# Side-chain replacements in a minibinder against bacterial calpastatin

The target was bacterial calpastatin: MNTDDTLKRFLEAQANDYTTALAEMKNGRKQSHWIWYIFPQIAGLGFSEMAKYYSIRDLNEATAYLNHPVLGSRLIEITRTLLQIDGKTATQIMGTPDDLKLRSCMTLFSQVPGADPVFQAVIDKLFAGAPDRRTLDKLKIG

The starting binder was: QESPAALRARLRRLLERLERELPVFRDELAEVRAAPDRGSGAGRRRELQLRMRVLQAEDTIVDLRARLQ

Predicted structure:
């Protein structure tokens, strides 16, 4: 499988939406619909066509995503922006179920060897240090 | 930290709300698609916004039904 071809779906989706997503996180509240490709989850958690199309296949693809010069940089940037929001819960920032999808995303990328500590920092700050067990279970099986 | 039972109750309330709202979102989308300005830049942006709202609601309903099994 050509990793550039599979990650291209994220670049295409983000071409129009990343700037909006970042601005919304700077303002402390998600207002439009971009969760699937801005904070992607491990495969097997979502059952909709959008969730399947934008799922991260495994830890190798998560690693490739973080090593991608555009996608990795964007994920770190928007996650740091989200981490700086004070006085709000994950639910107040993201809404439900996107708060749960955020937790799943942070858990996945925290497991990438050498990952930026920002992902664990979000888990610690917004989720009391409790990772998404469903994500961890998928990584142990896969 | 929210208990497992409290989380399930919150997710069930969200599911019930979305099941009521989704037909309304679909009607709004149909109205925009039929509007006189549907081919304009503003009409296309409005249609895209509503399409994404419908997709988000459909995705969430599918996910919540699976979680609440």
């Amino acid at each position: 499988m050509n990793t550039d071809d599979t990650l291209k779906r994220f670049l295409e989706a983000q071409a129009n939406d990343y700037t909006t997503a970042l601005a919304e996180m700077k303002n402390g509240r998600k207002q439009s619909h971009w969760i699937w490709y801005i904070f992607p989850q491990i495969a097997g958690l979502g059952f909709s066509e959008m969730a399947k199309y934008y799922s991260i296949r495994d830890l190798n693809e998560a690693t490739a995503y973080l090593n991608h010069p555009v996608l990795g940089s964007r994920l770190i940037e928007i996650t740091r922006t989200l981490l700086q929001i004070d006085g709000k819960t994950a639910t107040q920032i993201m809404g439900t179920p996107d708060d749960l999808k955020l937790r799943s995303c942070m858990t996945l990328f925290s497991q990438v060897p050498g990952a930026d500590p920002v992902f664990q920092a979000v888990i610690d700050k917004l989720f009391a240090g409790a990772p998404d067990r469903r994500t961890l279970d998928k990584l142990k099986i896969g | 930290q929210e208990s497992p039972a409290a989380l399930r109750a919150r997710l069930r309330r969200l599911l019930e709300r979305l099941e009521r709202e989704l037909p309304v979102f679909r009607d709004e989308l149909a109205e925009v698609r039929a509007a006189p300005d549907r081919g304009s830049g503003a009409g296309r942006r409005r249609e895209l916004q509503l399409r994404m709202r419908v997709l988000q609601a459909e995705d969430t309903i599918v996910d919540l039904r699976a979680r609440l099994q």

All structures and effects on binding described here were computed, and none was measured experimentally.

The first candidate, Q1M+R10N+T60I, was predicted to bind far worse than the starting design, which remained the reference. In the binder's first helix, R10 had formed a hydrogen bond to target T96 and a salt bridge with target D99, while T60 in the second helix lay against target P97. The candidate could not be placed reliably, leaving its contacts unknown.

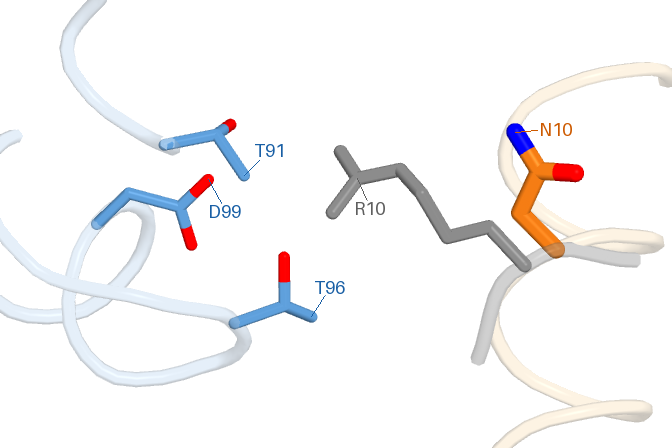
R10N beside target T91, T96 and D99, with the old side chain gray, the new one orange and target residues blue. Here and below, any dashes link polar atoms that lie close in one sampled model; the text counts only contacts that most of the models share.

L14Y+L48H+R53A was predicted to be beneficial and became the reference. In the first helix, L14 had rested on target T96; tyrosine also reached target P97 and hydrogen-bonded to the T96 backbone. In the second helix, A53 settled against target H33 and H48 grazed target D17. Binder D63 gained a backbone bond to target F47, so the improvement had several possible sources.

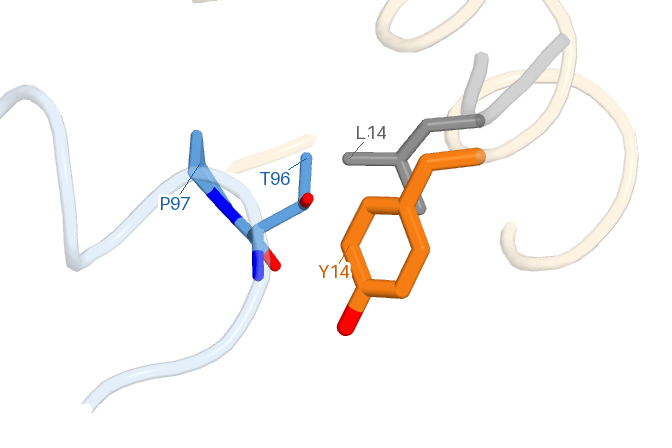
L14Y beside target T96 and P97.

Predicted affinity fell with L11A+Y14F+L64A+R67Q. Alanine lost the contact of first-helix L11 with target L100, and phenylalanine lacked the hydroxyl that had bonded to target T96. A64 and Q67 made no lasting contacts, and R10, although unchanged, lost its polar links.

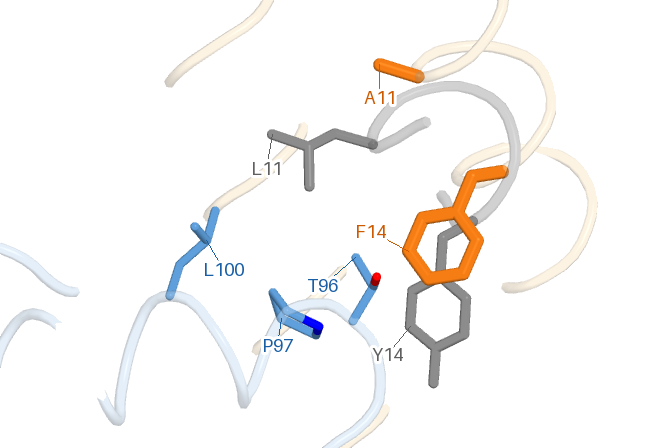
Y14F and L11A beside target T96, P97 and L100.

R10H alone was predicted to be strongly deleterious. No dependable binding arrangement emerged. Histidine is shorter than arginine and mostly uncharged, so it probably could not bridge target T96 and D99.

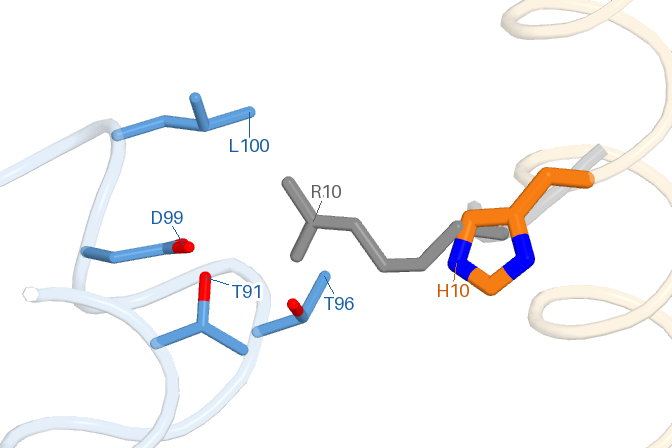
R10H beside target T91, T96, D99 and L100.

L7I+Y14W+D59V+D63Y was predicted to bind much worse. In the second helix, D59 had hydrogen-bonded to target W36, S48 and A51, and D63 to the backbone of target F47 and S48. Removing both aspartates may have dismantled this network, but the complex was too uncertain to show it.

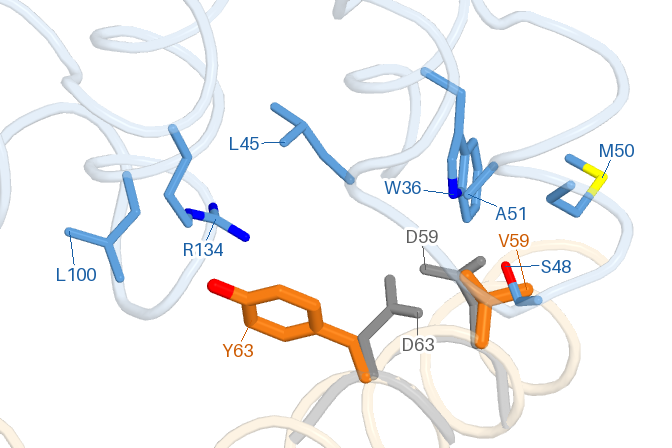
D59V and D63Y, laid onto the reference pose, near target W36, S48 and M50.

With L11V+L55F, predicted affinity fell steeply. Second-helix F55 lay against target W36 and M50, where leucine had only brushed W36. However, V11 lost touch with target L100, and D63 lost its bond to target F47. These losses may have outweighed the added packing.

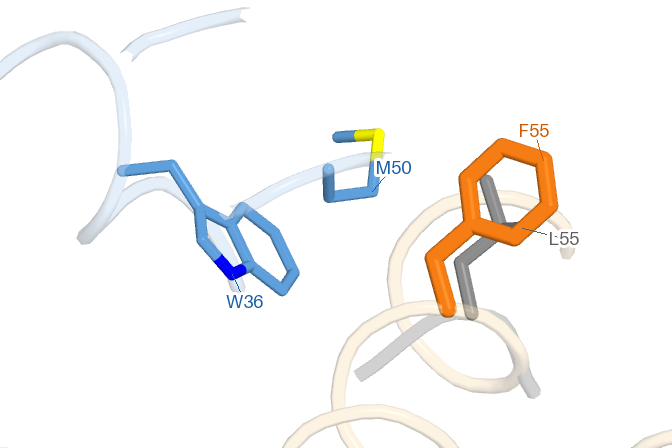
L55F beside target W36 and M50.

The single replacement D59N was predicted to be strongly beneficial and was carried forward. Asparagine gave up the salt bridge to target K101 and hydrogen bonds to target W36 and A51, but kept the bond to target S48 and engaged the backbone of target E49 and M50. Binder D63 also gained a bond to the target's S48 side chain. A neutral amide probably suited this close-packed site beside an acidic residue better than a carboxylate, which is costly to strip of water.

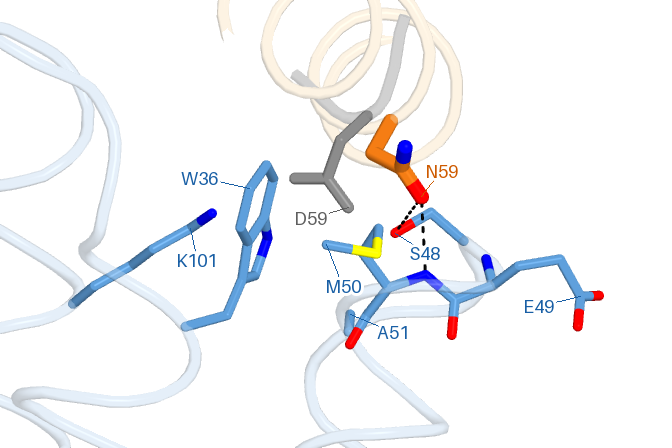
D59N beside target W36, S48, E49, M50 and K101.

R10M+M52Q was predicted to bind far worse than this new reference. Methionine could not supply arginine's charge to target D99, and second-helix M52 had rested on target H33 and Y37. No credible complex was obtained, and the two effects could not be separated.

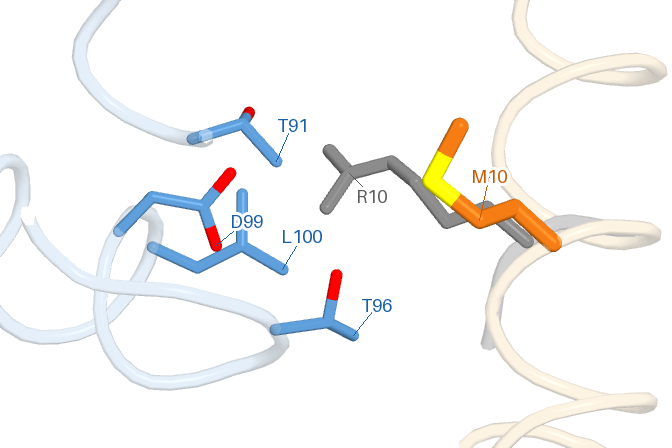
R10M, laid onto the reference pose, near target T96 and D99.

Predicted affinity dropped sharply for L11Y+N59H+D63N. The replaced residues had held target L100 and the target stretch from G46 to M50. Both patches were altered at once, and the new contacts could not be established.

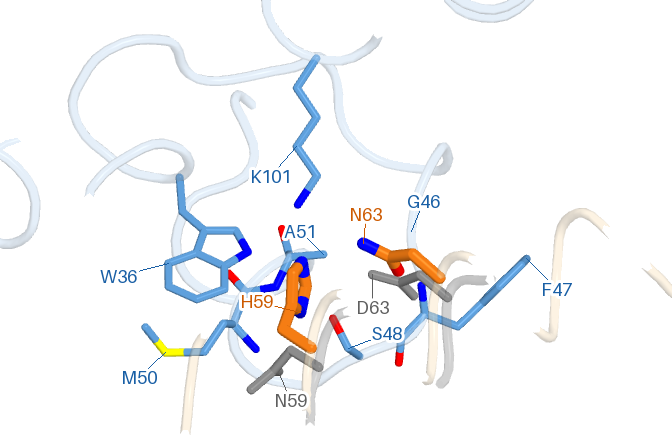
N59H and D63N, laid onto the reference pose, near target F47, S48 and M50.

N59I+D63S+R67E was predicted to be highly deleterious. Isoleucine lacks the amide that had bonded to target S48, E49 and M50, and serine may have been too short to reach the backbone of target F47. No reliable structure was available to confirm either explanation.

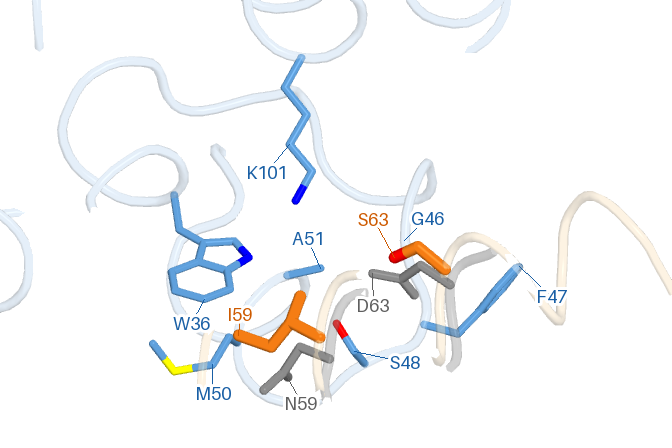
N59I and D63S, laid onto the reference pose, near target F47, S48 and M50.

R10T+Y14S+M52H was predicted to bind much worse. H52 gained a hydrogen bond to target Y37, but T10 merely touched target T96, without arginine's polar links, and S14 lost most of tyrosine's packing. The binder shifted, and its L7 and L11 came away from target L100.

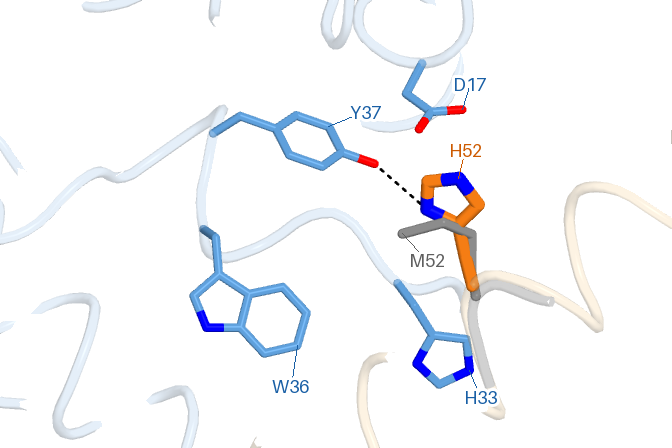
M52H beside target D17, H33, W36 and Y37.

A large fall in predicted affinity followed R10L+Y14M+V62Y+A66M. M14 preserved packing against target T96 and P97, while Y62 and M66, late in the second helix, both met target F47. These nonpolar contacts apparently did not offset the loss of the R10 bonds, of L11 from target L100 and of M52 from target H33.

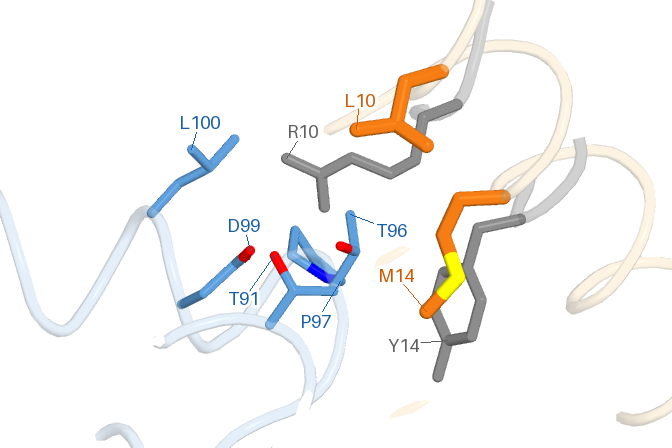
Y14M and R10L beside target T96, P97 and D99.

R10K+L11H+D63L+R67M was predicted to be strongly deleterious. Lysine retained the charge at position 10, but leucine could not reproduce the D63 hydrogen bonds to target F47 and S48. With four replacements and no trustworthy placement, the adequacy of lysine remained unsettled.

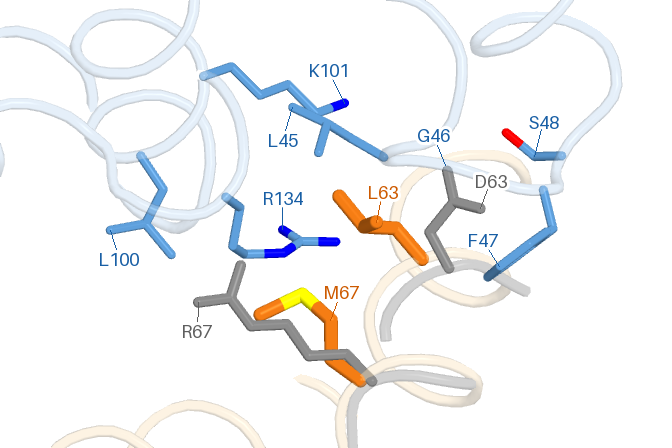
D63L and R67M, laid onto the reference pose, near target F47, S48 and R134.

Predicted affinity rose with Q56D+R67E, which became the reference. Near the end of the second helix, R67 had faced the like charge of target R134, whereas glutamate formed a salt bridge with it. D56 kept glutamine's packing against target H33 and W36 and added a hydrogen bond to H33, despite lying near acidic target D98. Either replacement could have supplied the gain.

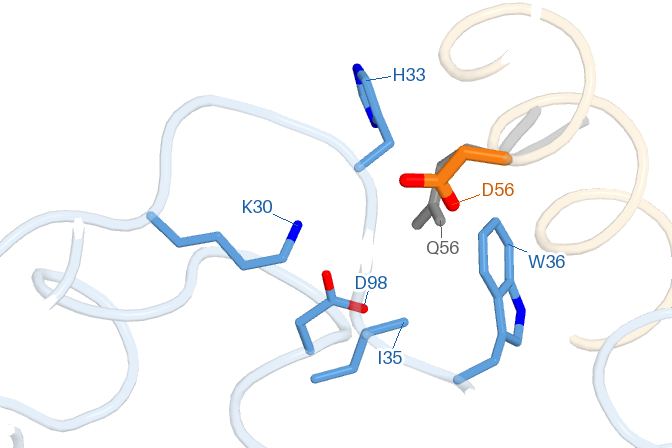
Q56D beside target H33, W36 and D98.

A53Q+L55V+N59G+D63N was predicted to bind worse. Q53 still met target H33 and V55 touched target M50, but glycine removed the hydrogen bonds of N59. N63 kept the backbone bonds to target F47 and S48 while losing aspartate's packing and its bond to the S48 side chain, suggesting a looser hold on this loop.

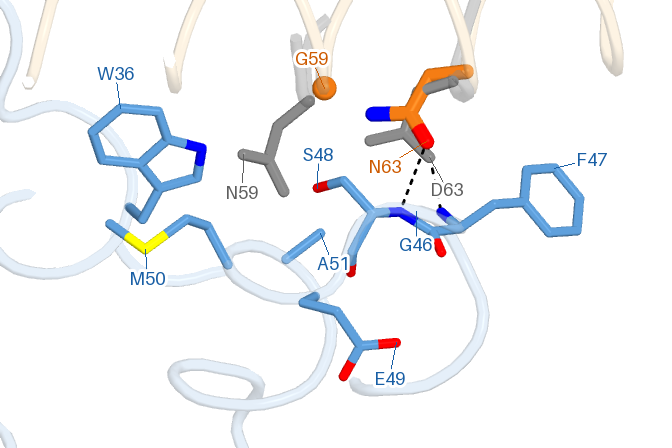
D63N and N59G beside target G46, F47, S48 and M50.

Y14V+N59H was predicted to be neutral, and the reference was retained. Valine touched target T96 but not P97. Histidine lay against target S48, E49 and M50 and kept the backbone bond to M50. Its tolerance here suggested that the fall with L11Y+N59H+D63N owed more to the accompanying replacements.

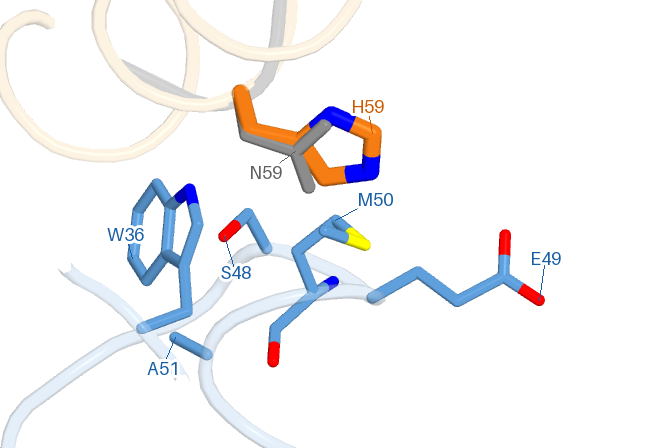
N59H beside target S48, E49 and M50.

Q1S+D27R+N59A left predicted affinity about the same and was not adopted. Neither terminal S1 nor first-helix R27 held the target. A59 nestled against target W36 and M50 without asparagine's hydrogen bonds, while D56 gained a bond to W36. This suggested that the benefit of D59N came largely from removing the charge.

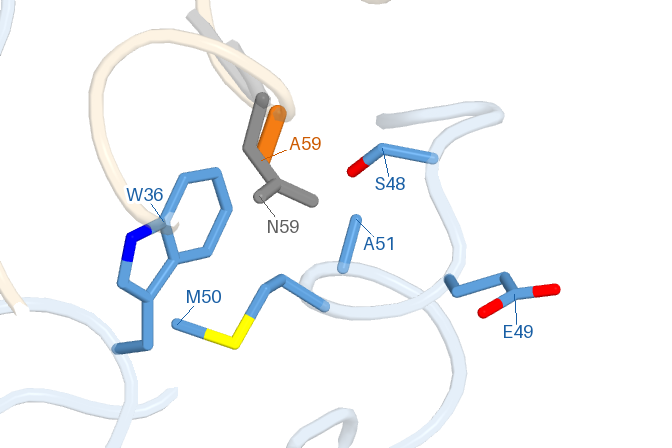
N59A beside target W36, S48 and M50.

Q1S+Y14A+D27R+A66D was predicted to bind better and became the reference. A14 retained contact with target T96, R10 gained packing there, and binder R17 bonded to its backbone, perhaps using room vacated by tyrosine. D66 lay against target F47 as alanine had, and S1 and R27 stayed clear of the target. D56 bonded to target W36, while L11 loosened from target L100. No single replacement could be credited.

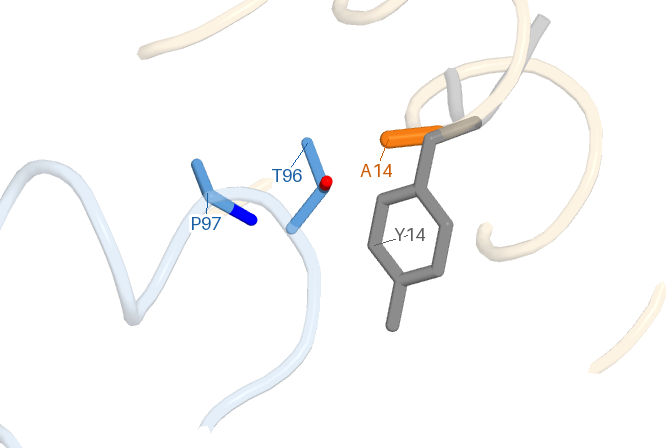
Y14A beside target T96 and P97.

R10W+L11V+A53Q+D56I was predicted to be severely deleterious. It removed the arginine serving target T96 and D99 and the aspartate bonded to target H33 and W36. Those losses were plausible causes, although the candidate's position on the target was unresolved.

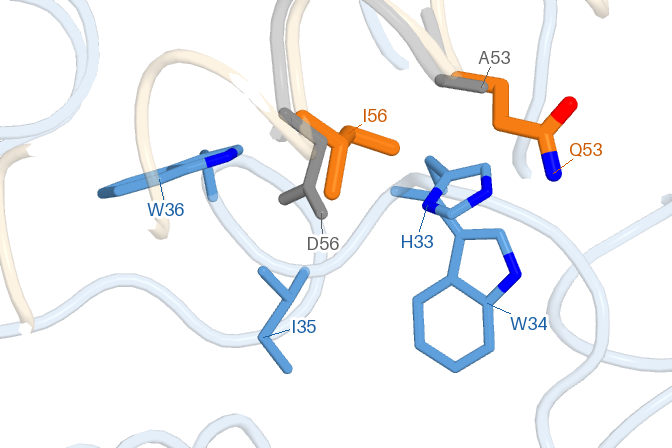
D56I and A53Q, laid onto the reference pose, near target H33 and W36.

The best design overall carried Q1S+L14A+D27R+L48H+R53A+Q56D+D59N+A66D+R67E relative to the start and was predicted to bind far better, with a confidently modelled interface.

Its sequence was: SESPAALRARLRRALERLERELPVFRRELAEVRAAPDRGSGAGRRREHQLRMAVLDAENTIVDLRDELQ

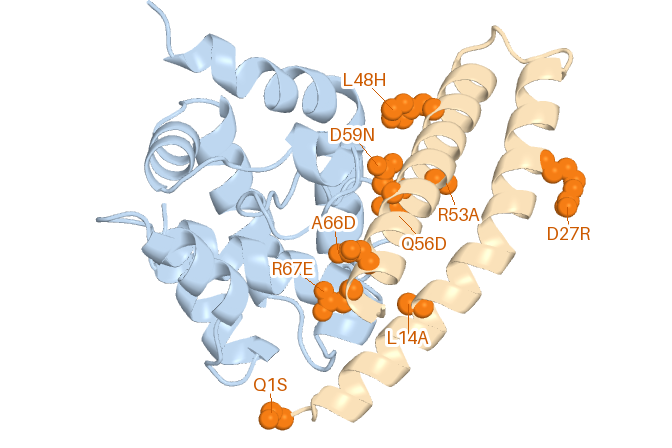
The whole final complex, with the target pale blue, the binder pale orange and side chains differing from the start as orange spheres.

On the binder's first helix, the predictions favored arginine at position 10, bridging target T96 and D99. Every candidate lacking it fared far worse, although only histidine was tested alone. L7 covered target L100, and position 14 accepted tyrosine, valine or alanine against target T96. Replacements of L11 appeared only in poorer candidates, always alongside other changes.

On the second helix, the predictions favored an uncharged residue at position 59 beside target S48 and M50, with asparagine the best supported and alanine or histidine tolerated. They also favored keeping D63 against the target's G46 to S48 loop, and combining D56, bonded to target H33 and W36, with E67 opposite target R134. M52 and A53 supplied packing against target Y37 and H33, respectively. The features to avoid were a negative charge at position 59, probably a positive charge at position 67, and added hydrophobic bulk that came at the expense of the polar contacts of R10 or D63.